# Reading an antibody interface on a Metarhizium barrel protein

The target is an RlpA-like double-psi beta-barrel domain-containing protein from Metarhizium: MYSITTAVAAILALTLTAKAQTISGQFTHYDIGLVACGETHDNTEMVAAISKDRFGPSTTLCGRKLRIHYEDKSAEVTIVDSCQDCSSSSLDLSPAAFTALVGSHEPGRVDGTWEFI

The starting binder is an antibody Fv: VH: DVQLQESGPSLVKPSQTLSLTCSVTGDSITYNSWSWIRKFPGNRLEYMGYVRNKRRFFYNPSLKSRISITRDTSKNQYYLDLNSVTTEDTATYYCANGALDYWGQGTLVTVSA VL: DIVLTQSPATLSVTPGNSVSLSCRASQSVGDDLHWYQQKSHESPRLLIKYATRRASGIPSRFRGRGRGTRFRLSINSVETEDFGMYFCQQFHDILKTFGGGTKLEIK

Co-folded model of the target and the binder:
């Protein structure tokens, strides 16, 4: 009885305590429309494009959530698109996501951190 | 597969504007970014910039305010405008996608009086 | 600007021999580095992406390695079709930059 329960708890505990890897990179913003995940989104949604390297040749990351950080603010975004010009550590954010984090679109680019959730 | 093809003049006089067109087939330019690169005599490559949309573009600071990259999604074309050219702008000009894995064949532009 | 310095500028090799080309970055670019081949009268061809991954259709004799500031492209058993220019290119910064190139020539 305890043996099975202990093994399951240990496996779940290991998976639950695995640290998300924090990535330092740059955030930009762009006008959303038809995106690589095959849907249409708009500028009011909390969505982002991830680098082509991380996005890969499939839609595996579509719908995956990220937590993004800038100074003392954070937000959640959903991956919906691929960014061909981005470095491996950069994100291209919807206007809504950029504004929620930064406070305006006036900066074209800011430094921040992010992780997968 | 994505194909890109440059078109425009092969000879431009100093102080004029160099204007090139990139025609794209096999993909829509409506999304993703699209680039211009040039190769000088002597094999030096220079990244000129990209356009994704009116909010999202980049121009090489070495070109300052001389460069503009625009697009026409209805024609599936994007454009390079380089103002006030000199003989130092003589180069082969390439269009390419944002990831730089698909390139046009290139077009030689000579700037000469 | 991130400066990429390639060496040697010219590399003469007999077909069948192996060579190694160097690219050094002025600051770390992680693995955000590509290698291109350009033959006479052709556009650049992507060989190696993200420092170590061969692009589609690239023969296994091409191998990339490195991370950060020092990168190498190896060509095992050079074939006559391999002669031409080789460029490294970084995209870690918004301003993409290219190395000055290495000319691979026969003999």
């Amino acid at each position: 009885m305890y043996s099975i329960t202990t093994a399951v708890a240990a496996i779940l505990a290991l998976t639950l305590t695995a640290k998300a890897q924090t990535i330092s990179g740059q955030f930009t913003h762009y006008d959303i429309g038809l995106v690589a995940c095959g849907e249409t989104h708009d500028n009011t949604e909390m969505v982002a494009a991830i680098s082509k390297d991380r996005f890969g040749p499939s839609t595996t990351l579509c719908g995956r959530k990220l937590r993004i950080h800038y100074e003392d603010k954070s937000a959640e975004v959903t991956i919906v698109d691929s960014c061909q010009d981005c470095s491996s550590s950069s994100l291209d954010l919807s206007p809504a996501a950029f504004t929620a984090l930064v406070g305006s679109h006036e900066p074209g680019r800011v430094d921040g951190t992010w992780e997968f959730i | 597969d994505v194909q890109l093809q440059e078109s425009g003049p092969s000879l431009v006089k100093p102080s004029q504007t160099l204007s090139l067109t990139c025609s794209v087939t096999g993909d829509s330019i409506t999304y993703n970014s699209w680039s211009w690169i040039r190769k000088f005599p002597g094999n030096r490559l220079e990244y000129m910039g990209y356009v994704r949309n009116k909010r999202r573009f980049f121009y090489n600071p070495s070109l300052k305010s001389r460069i503009s990259i625009t697009r026409d999604t209805s024609k599936n074309q994007y454009y390079l405008d380089l103002n006030s050219v000199t003989t130092e702008d003589t180069a082969t000009y390439y269009c390419a996608n944002g990831a730089l894995d698909y390139w046009g064949q290139g077009t030689l532009v000579t700037v000469s009086a | 600007d991130i400066v990429l310095t390639q060496s040697p500028a010219t590399l003469s090799v007999t077909p069948g021999n192996s060579v190694s080309l160097s690219c050094r970055a002025s600051q770390s670019v992680g693995d955000d580095l590509h290698w291109y081949q350009q033959k006479s009268h052709e556009s650049p061809r992507l060989l190696i992406k993200y420092a170590t991954r061969r692009a589609s259709g690239i023969p296994s004799r091409f191998r990339g390695r490195g991370r950060g500031t020092r990168f190498r492209l190896s060509i095992n058993s050079v074939e006559t079709e391999d002669f031409g220019m080789y460029f490294c290119q970084q995209f870690h910064d918004i301003l993409k930059t290219f190395g000055g190139g290495t000319k691979l020539e026969i003999k």

The site combines strand residues, including Thr28, Asp81 and Asp92, with loops around Tyr30 and from Gln84 to Ser88. Helices contribute Lys52 and Asp53.

Binder residues are marked VH or VL, and all others belong to the target. Numbering is sequential along each chain. Every structure and outcome here is computed, and none has been measured. Each variant is compared with the working design, the best so far.

## VL Y50N

Could VL Y50N boost binding? Prediction: yes, it likely does.

In CDR-L2, the tyrosine rests against Asp53 and hydrogen-bonds to its backbone. Asparagine bonds to the side chain instead, plausibly a better match for a carboxylate. VL Arg53 loses its salt bridge to Asp53, while VH Arg52 gains one to Asp92. The mutation enters the working design.

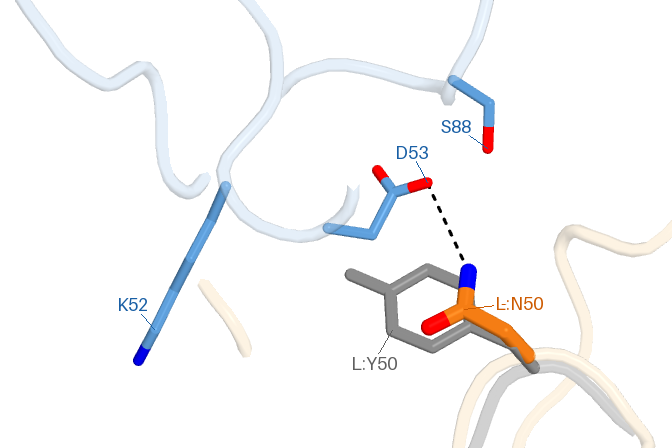
VL Y50N near target Lys52, Asp53 and Ser88, with the old side chain gray, the new one orange and target residues blue. Dashes in these pictures mark polar contacts in a single prediction; the text counts only contacts that most of the models share.

## VL I94Y

Would you expect VL I94Y to destabilise the complex? Prediction: no, stability stays about the same.

This CDR-L3 isoleucine lies against Arg109. Tyrosine keeps that contact and reaches Thr28 too, but the extra reach brings no clear benefit, so isoleucine stays.

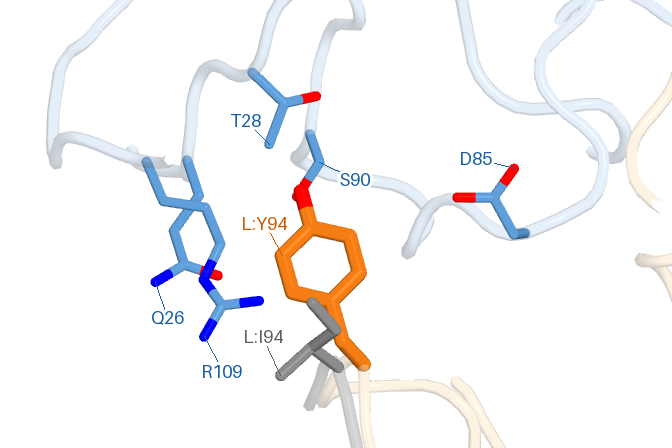
VL I94Y with target Gln26, Thr28, Asp85, Ser90 and Arg109.

## VL D31S

Does VL D31S give better affinity than the working design has? Prediction: no, about equal affinity.

The CDR-L1 aspartate only grazes Ser88, and serine makes no lasting contact. So peripheral a position probably has little to lose. The mutation is set aside.

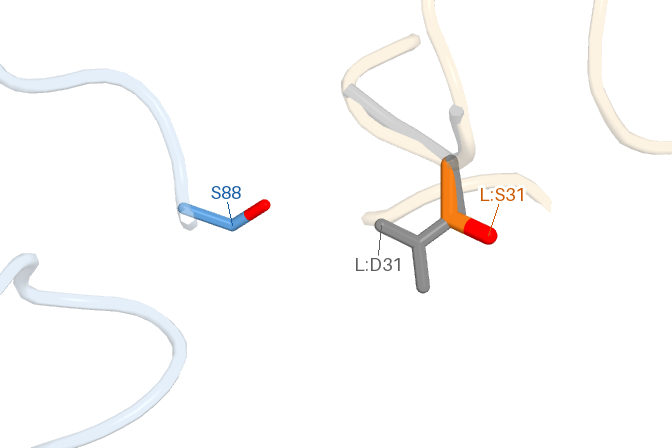
VL D31S beside target Ser88.

## VL F91A

Which way, if any, would VL F91A move binding? Prediction: sharply downward.

The CDR-L3 phenylalanine sits against Ser87. With alanine, the binder has no reliable modelled placement, suggesting that the ring fills space a methyl group cannot.

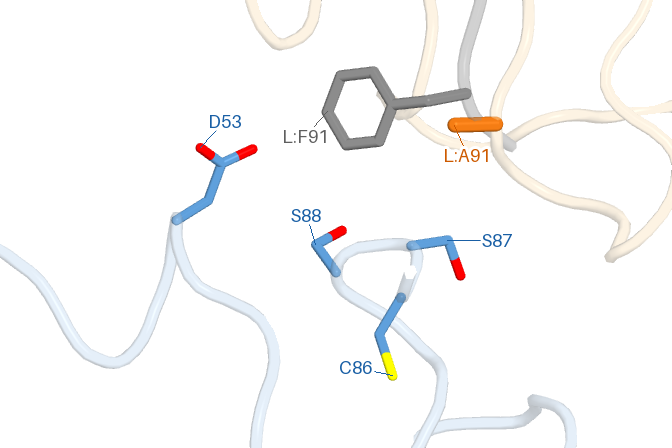
VL F91A with target Asp53, Cys86, Ser87 and Ser88.

## VH Y31Q, VL F91R and VL I94F

What do VH Y31Q, VL F91R and VL I94F together do to binding? Prediction: it becomes much weaker.

The original side chains lie against Leu34, Ser87 and Arg109, respectively. The variant yields no trustworthy arrangement of the complex. Swapping two rings for polar groups may be costly, but no single mutation can be blamed.

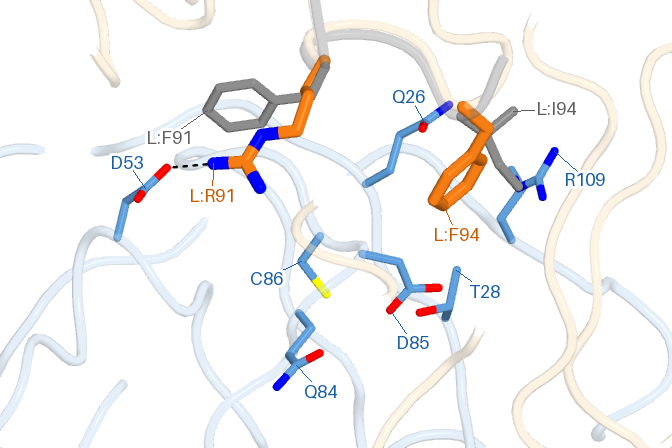
VL F91R and VL I94F near target Thr28, Asp53, Gln84, Asp85 and Arg109.

## VH R56K, VL N50T and VL I94T

Would VH R56K, VL N50T and VL I94T strengthen the binder's grip? Prediction: no, it stays roughly where it was.

In CDR-H2, VH Arg56 forms salt bridges with Asp85 and Asp92. Lysine keeps the latter and hydrogen-bonds to the His29 backbone. VL Thr50 gives up the bond to Asp53, VL Thr94 gains one to Arg109, and VH Arg55 loses some packing. Gains and losses may cancel, and none of these mutations is kept.

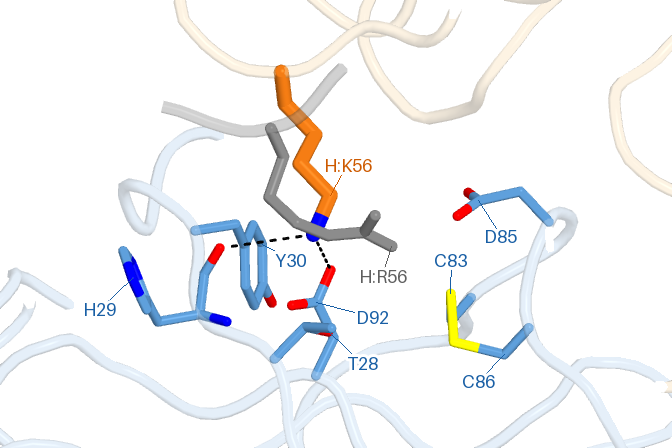
VH R56K near target Thr28, His29, Tyr30, Asp85 and Asp92.

## VH R52N

Could VH R52N boost binding? Prediction: no, it likely reduces binding greatly.

This CDR-H2 arginine leans on Tyr30 and pairs with both Asp81 and Asp92. Asparagine is shorter and neutral, and leaves the binding geometry uncertain. The acidic patch appears to need a positive charge with reach.

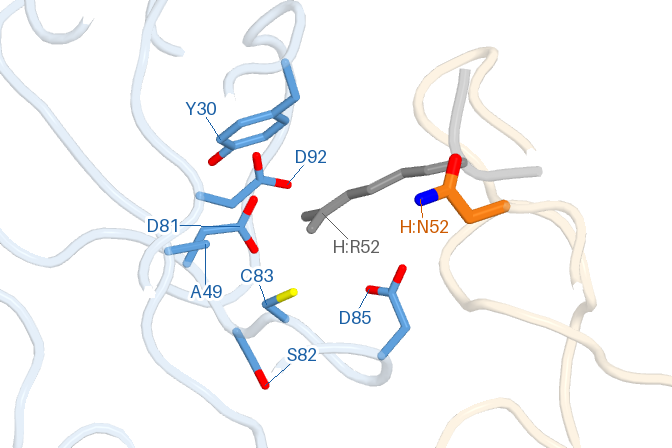
VH R52N with target Tyr30, Asp81, Asp85 and Asp92.

## VL D32V

Would you expect VL D32V to destabilise the complex? Prediction: yes, severely.

The CDR-L1 aspartate hydrogen-bonds to both the backbone and side chain of Ser88. Valine's side chain can do neither, and no dependable complex emerges. Those bonds probably outweigh any repulsion from nearby Asp53.

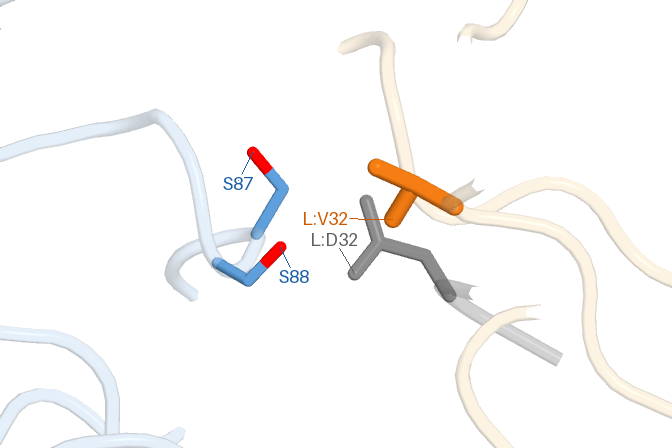
VL D32V beside target Ser87 and Ser88.

## VH Y31I, Y50T and A99S

Do VH Y31I, Y50T and A99S give better affinity than the working design has? Prediction: yes, better affinity.

In CDR-H1, VH Ile31 preserves the hydrophobic contact with Leu34. In CDR-H2, VH Thr50 still touches Asp85, without tyrosine's hydrogen bond. In CDR-H3, VH Ser99 trades alanine's backbone bond to Gln84 for a hydrogen bond to Lys52. VH Arg52 also loses its bridge to Asp92. The new Lys52 bond could help, but the credit belongs to the trio, and all three are carried forward.

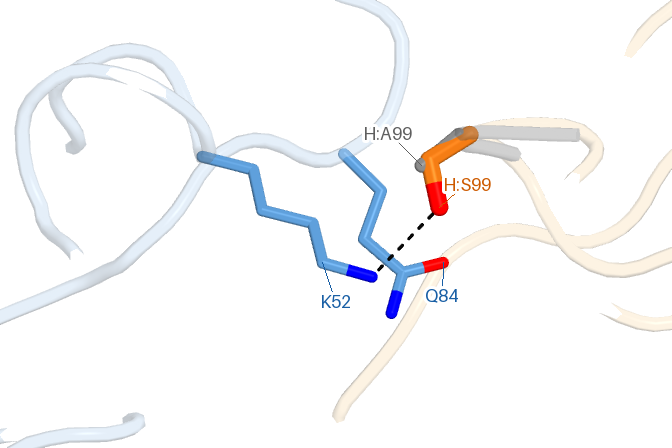
VH A99S with target Lys52 and Gln84.

## VL I94Y with the new VH

Which way, if any, would VL I94Y move binding now? Prediction: upward.

Where isoleucine touches only Arg109, tyrosine now spans Gln26, Thr28 and Arg109. That broader footprint may explain why a previously neutral mutation helps, and it makes a case for retesting after other changes. Tyrosine joins the working design.

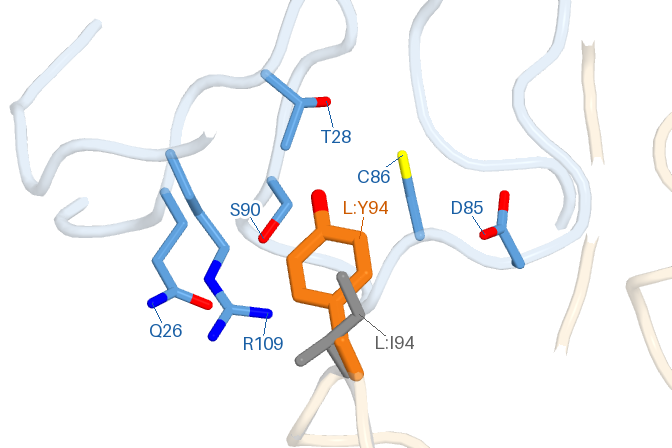
VL I94Y near target Gln26, Thr28, Asp85, Ser90 and Arg109.

## VH R56N

What does VH R56N do to binding? Prediction: it becomes weaker.

Asparagine keeps contact with Tyr30 and hydrogen-bonds to Asp92, but forfeits arginine's salt bridges to Asp85 and Asp92 and its bond to Thr28. VH Arg52 regains Asp92, apparently without making up the loss. Since lysine was tolerated alongside other mutations, positive charge seems the useful feature.

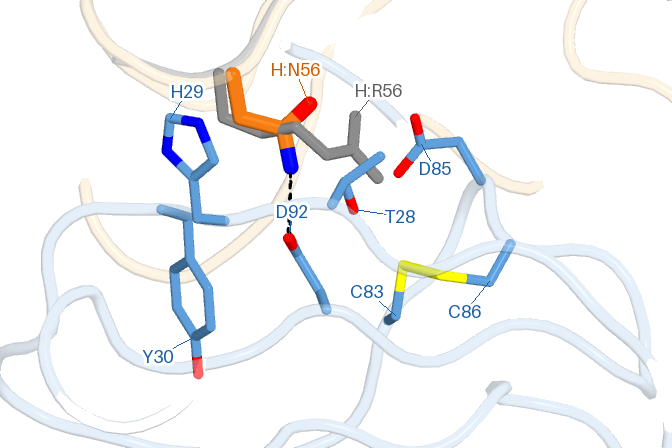
VH R56N with target Thr28, Tyr30, Asp85 and Asp92.

## VH D101P

Would VH D101P strengthen the grip? Prediction: no, it weakens it.

Proline removes this CDR-H3 aspartate's salt bridge to Lys52 and makes no stable contact in return. The bonds from VH Gly98 to Gln84 and VH Ser99 to Lys52 also vanish, so its rigid ring may disturb the loop.

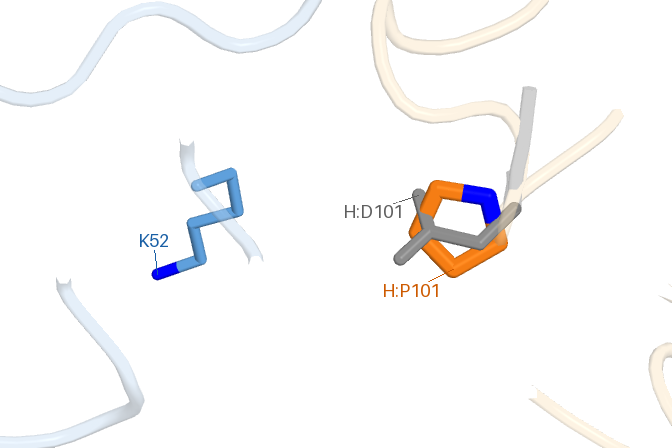
VH D101P beside target Lys52.

## VH N53D, VH R55T and VL Y94G

Could VH N53D, VH R55T and VL Y94G boost binding? Prediction: no, they likely reduce it.

In CDR-H2, VH Asp53 retains asparagine's bond to the backbone of target Asp31 but brings like charges together. VH Thr55 loses arginine's salt bridge to Asp31, its hydrogen bond to His105 and its packing against His29, Tyr30 and Pro95. VL Gly94 hardly reaches Arg109. Any of these could contribute.

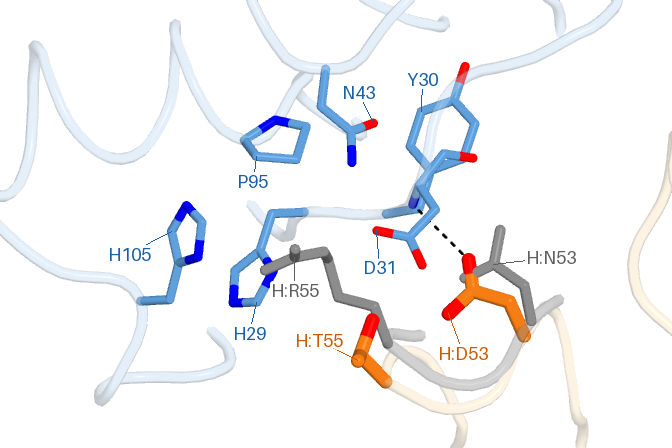
VH R55T and VH N53D near target His29, Tyr30, Asp31, Pro95 and His105.

## VH S99R

Would you expect VH S99R to destabilise the complex? Prediction: yes, it likely does.

Arginine still touches Lys52 and Gln84, and adds a backbone bond to the latter. However, serine's hydrogen bond to Lys52 disappears, as does the salt bridge from VH Asp101. A bulky positive group probably crowds the lysine away from its partners.

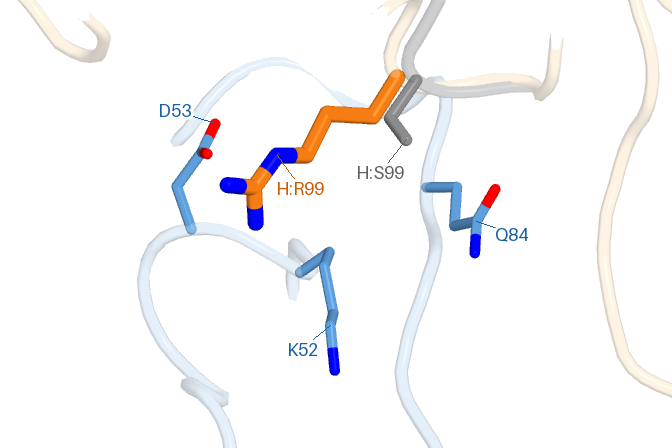
VH S99R with target Lys52, Asp53 and Gln84.

## VH G98K

Does VH G98K give better affinity than the working design has? Prediction: no, far poorer affinity.

This CDR-H3 glycine bonds to Gln84 through its backbone. With lysine, no convincing placement is found. There may be no room for a long side chain, or the loop may need glycine's flexibility.

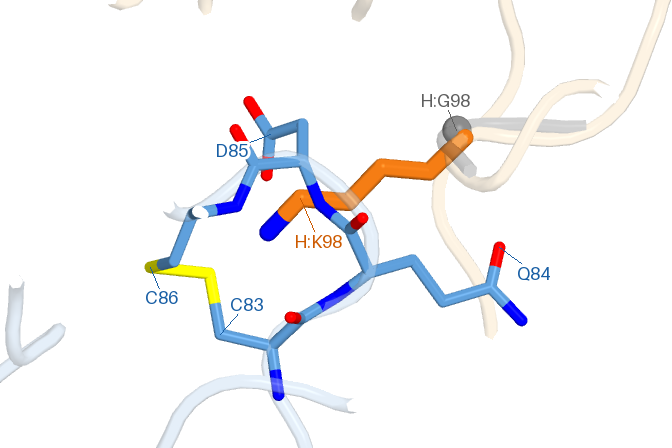
VH G98K, laid onto the earlier design's pose, with target Cys83, Gln84, Asp85 and Cys86.

## VH N32L

Which way, if any, would VH N32L move binding? Prediction: downward.

The CDR-H1 asparagine both touches Gln84 and hydrogen-bonds to it. Leucine, similar in size, keeps only the packing. Although VH Ser33 gains a backbone bond to Gln84, the amide pairing appears to be worth more.

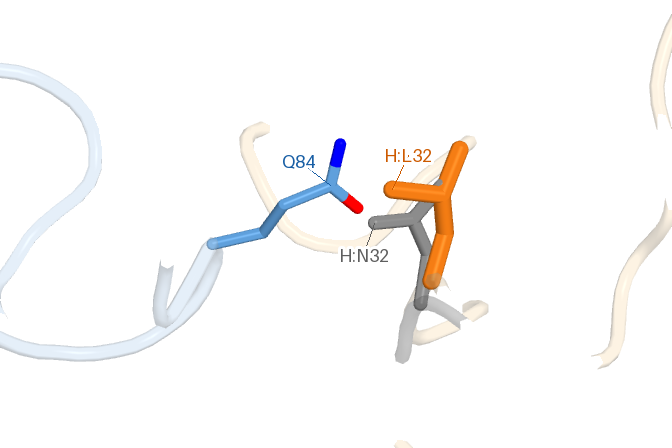
VH N32L beside target Gln84.

## VL D32Y

What does VL D32Y do to binding? Prediction: it becomes much weaker.

Tyrosine still hydrogen-bonds to the Ser88 side chain, but loses aspartate's bond to the backbone. VL Asn50 also stops packing against Asp53, and VH Arg56 loses its bond to Thr28. Together with the valine result, this suggests a need for a compact group that holds Ser88 both ways.

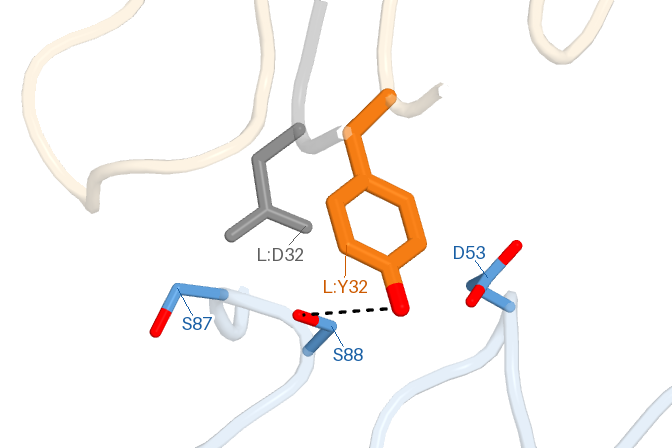
VL D32Y with target Asp53, Ser87 and Ser88.

## VL F91R

Would VL F91R alone strengthen the grip? Prediction: no, it weakens it.

Arginine gains a salt bridge to Asp53 and a hydrogen bond to the Gln84 backbone. But the ring's contact with Ser87 goes, along with the bond from VL Asp32 to the Ser88 backbone. The new polar contacts seem not to repay that lost fit, so phenylalanine stays.

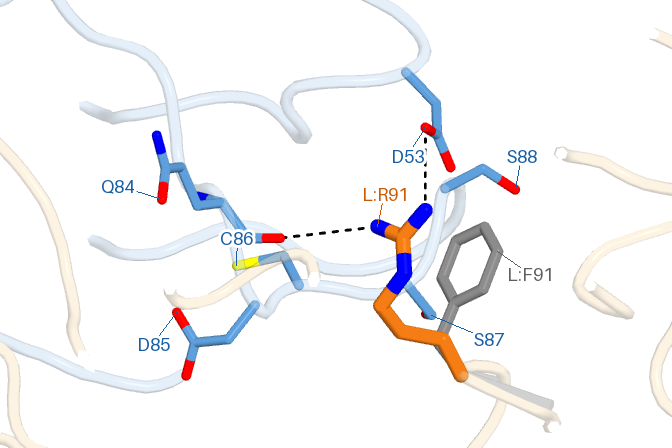
VL F91R near target Asp53, Gln84, Ser87 and Ser88.

## The final design

The best design carries VH Y31I, Y50T and A99S with VL Y50N and I94Y. It is predicted to bind far better than the starting Fv, with a confidently modelled interface.

Its sequence is: VH: DVQLQESGPSLVKPSQTLSLTCSVTGDSITINSWSWIRKFPGNRLEYMGTVRNKRRFFYNPSLKSRISITRDTSKNQYYLDLNSVTTEDTATYYCANGSLDYWGQGTLVTVSA VL: DIVLTQSPATLSVTPGNSVSLSCRASQSVGDDLHWYQQKSHESPRLLIKNATRRASGIPSRFRGRGRGTRFRLSINSVETEDFGMYFCQQFHDYLKTFGGGTKLEIK

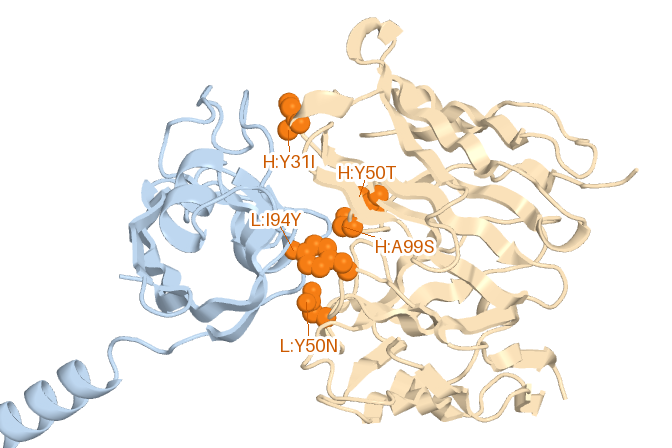
The final complex, with the target pale blue, the binder pale orange and side chains that differ from the start as orange spheres.

## What this target wants

The predictions favor long, positive side chains in CDR-H2: VH Arg52 for Asp81, and VH Arg56 for Asp85 and Asp92. VH Arg55 complements target Asp31, though it was never changed alone.

Along the Gln84–Ser88 loop, they favor compact partners, namely VH Asn32, VH Gly98 and VL Asp32, plus the ring of VL Phe91 against Ser87. Lys52 suits VH Asp101 and a small neighbor such as VH Ser99, while target Asp53 suits the amide of VL Asn50. Given the final VH, VL Tyr94 usefully covers Gln26, Thr28 and Arg109.

The modelled outcomes argue against neutralising VH Arg52 or VH Arg56, putting long positive side chains at VH 98 or 99, placing proline at VH 101, or replacing VL Phe91 with something tiny or charged. They also discourage trading the hydrogen bonds of VH Asn32 and VL Asp32 for hydrophobic bulk.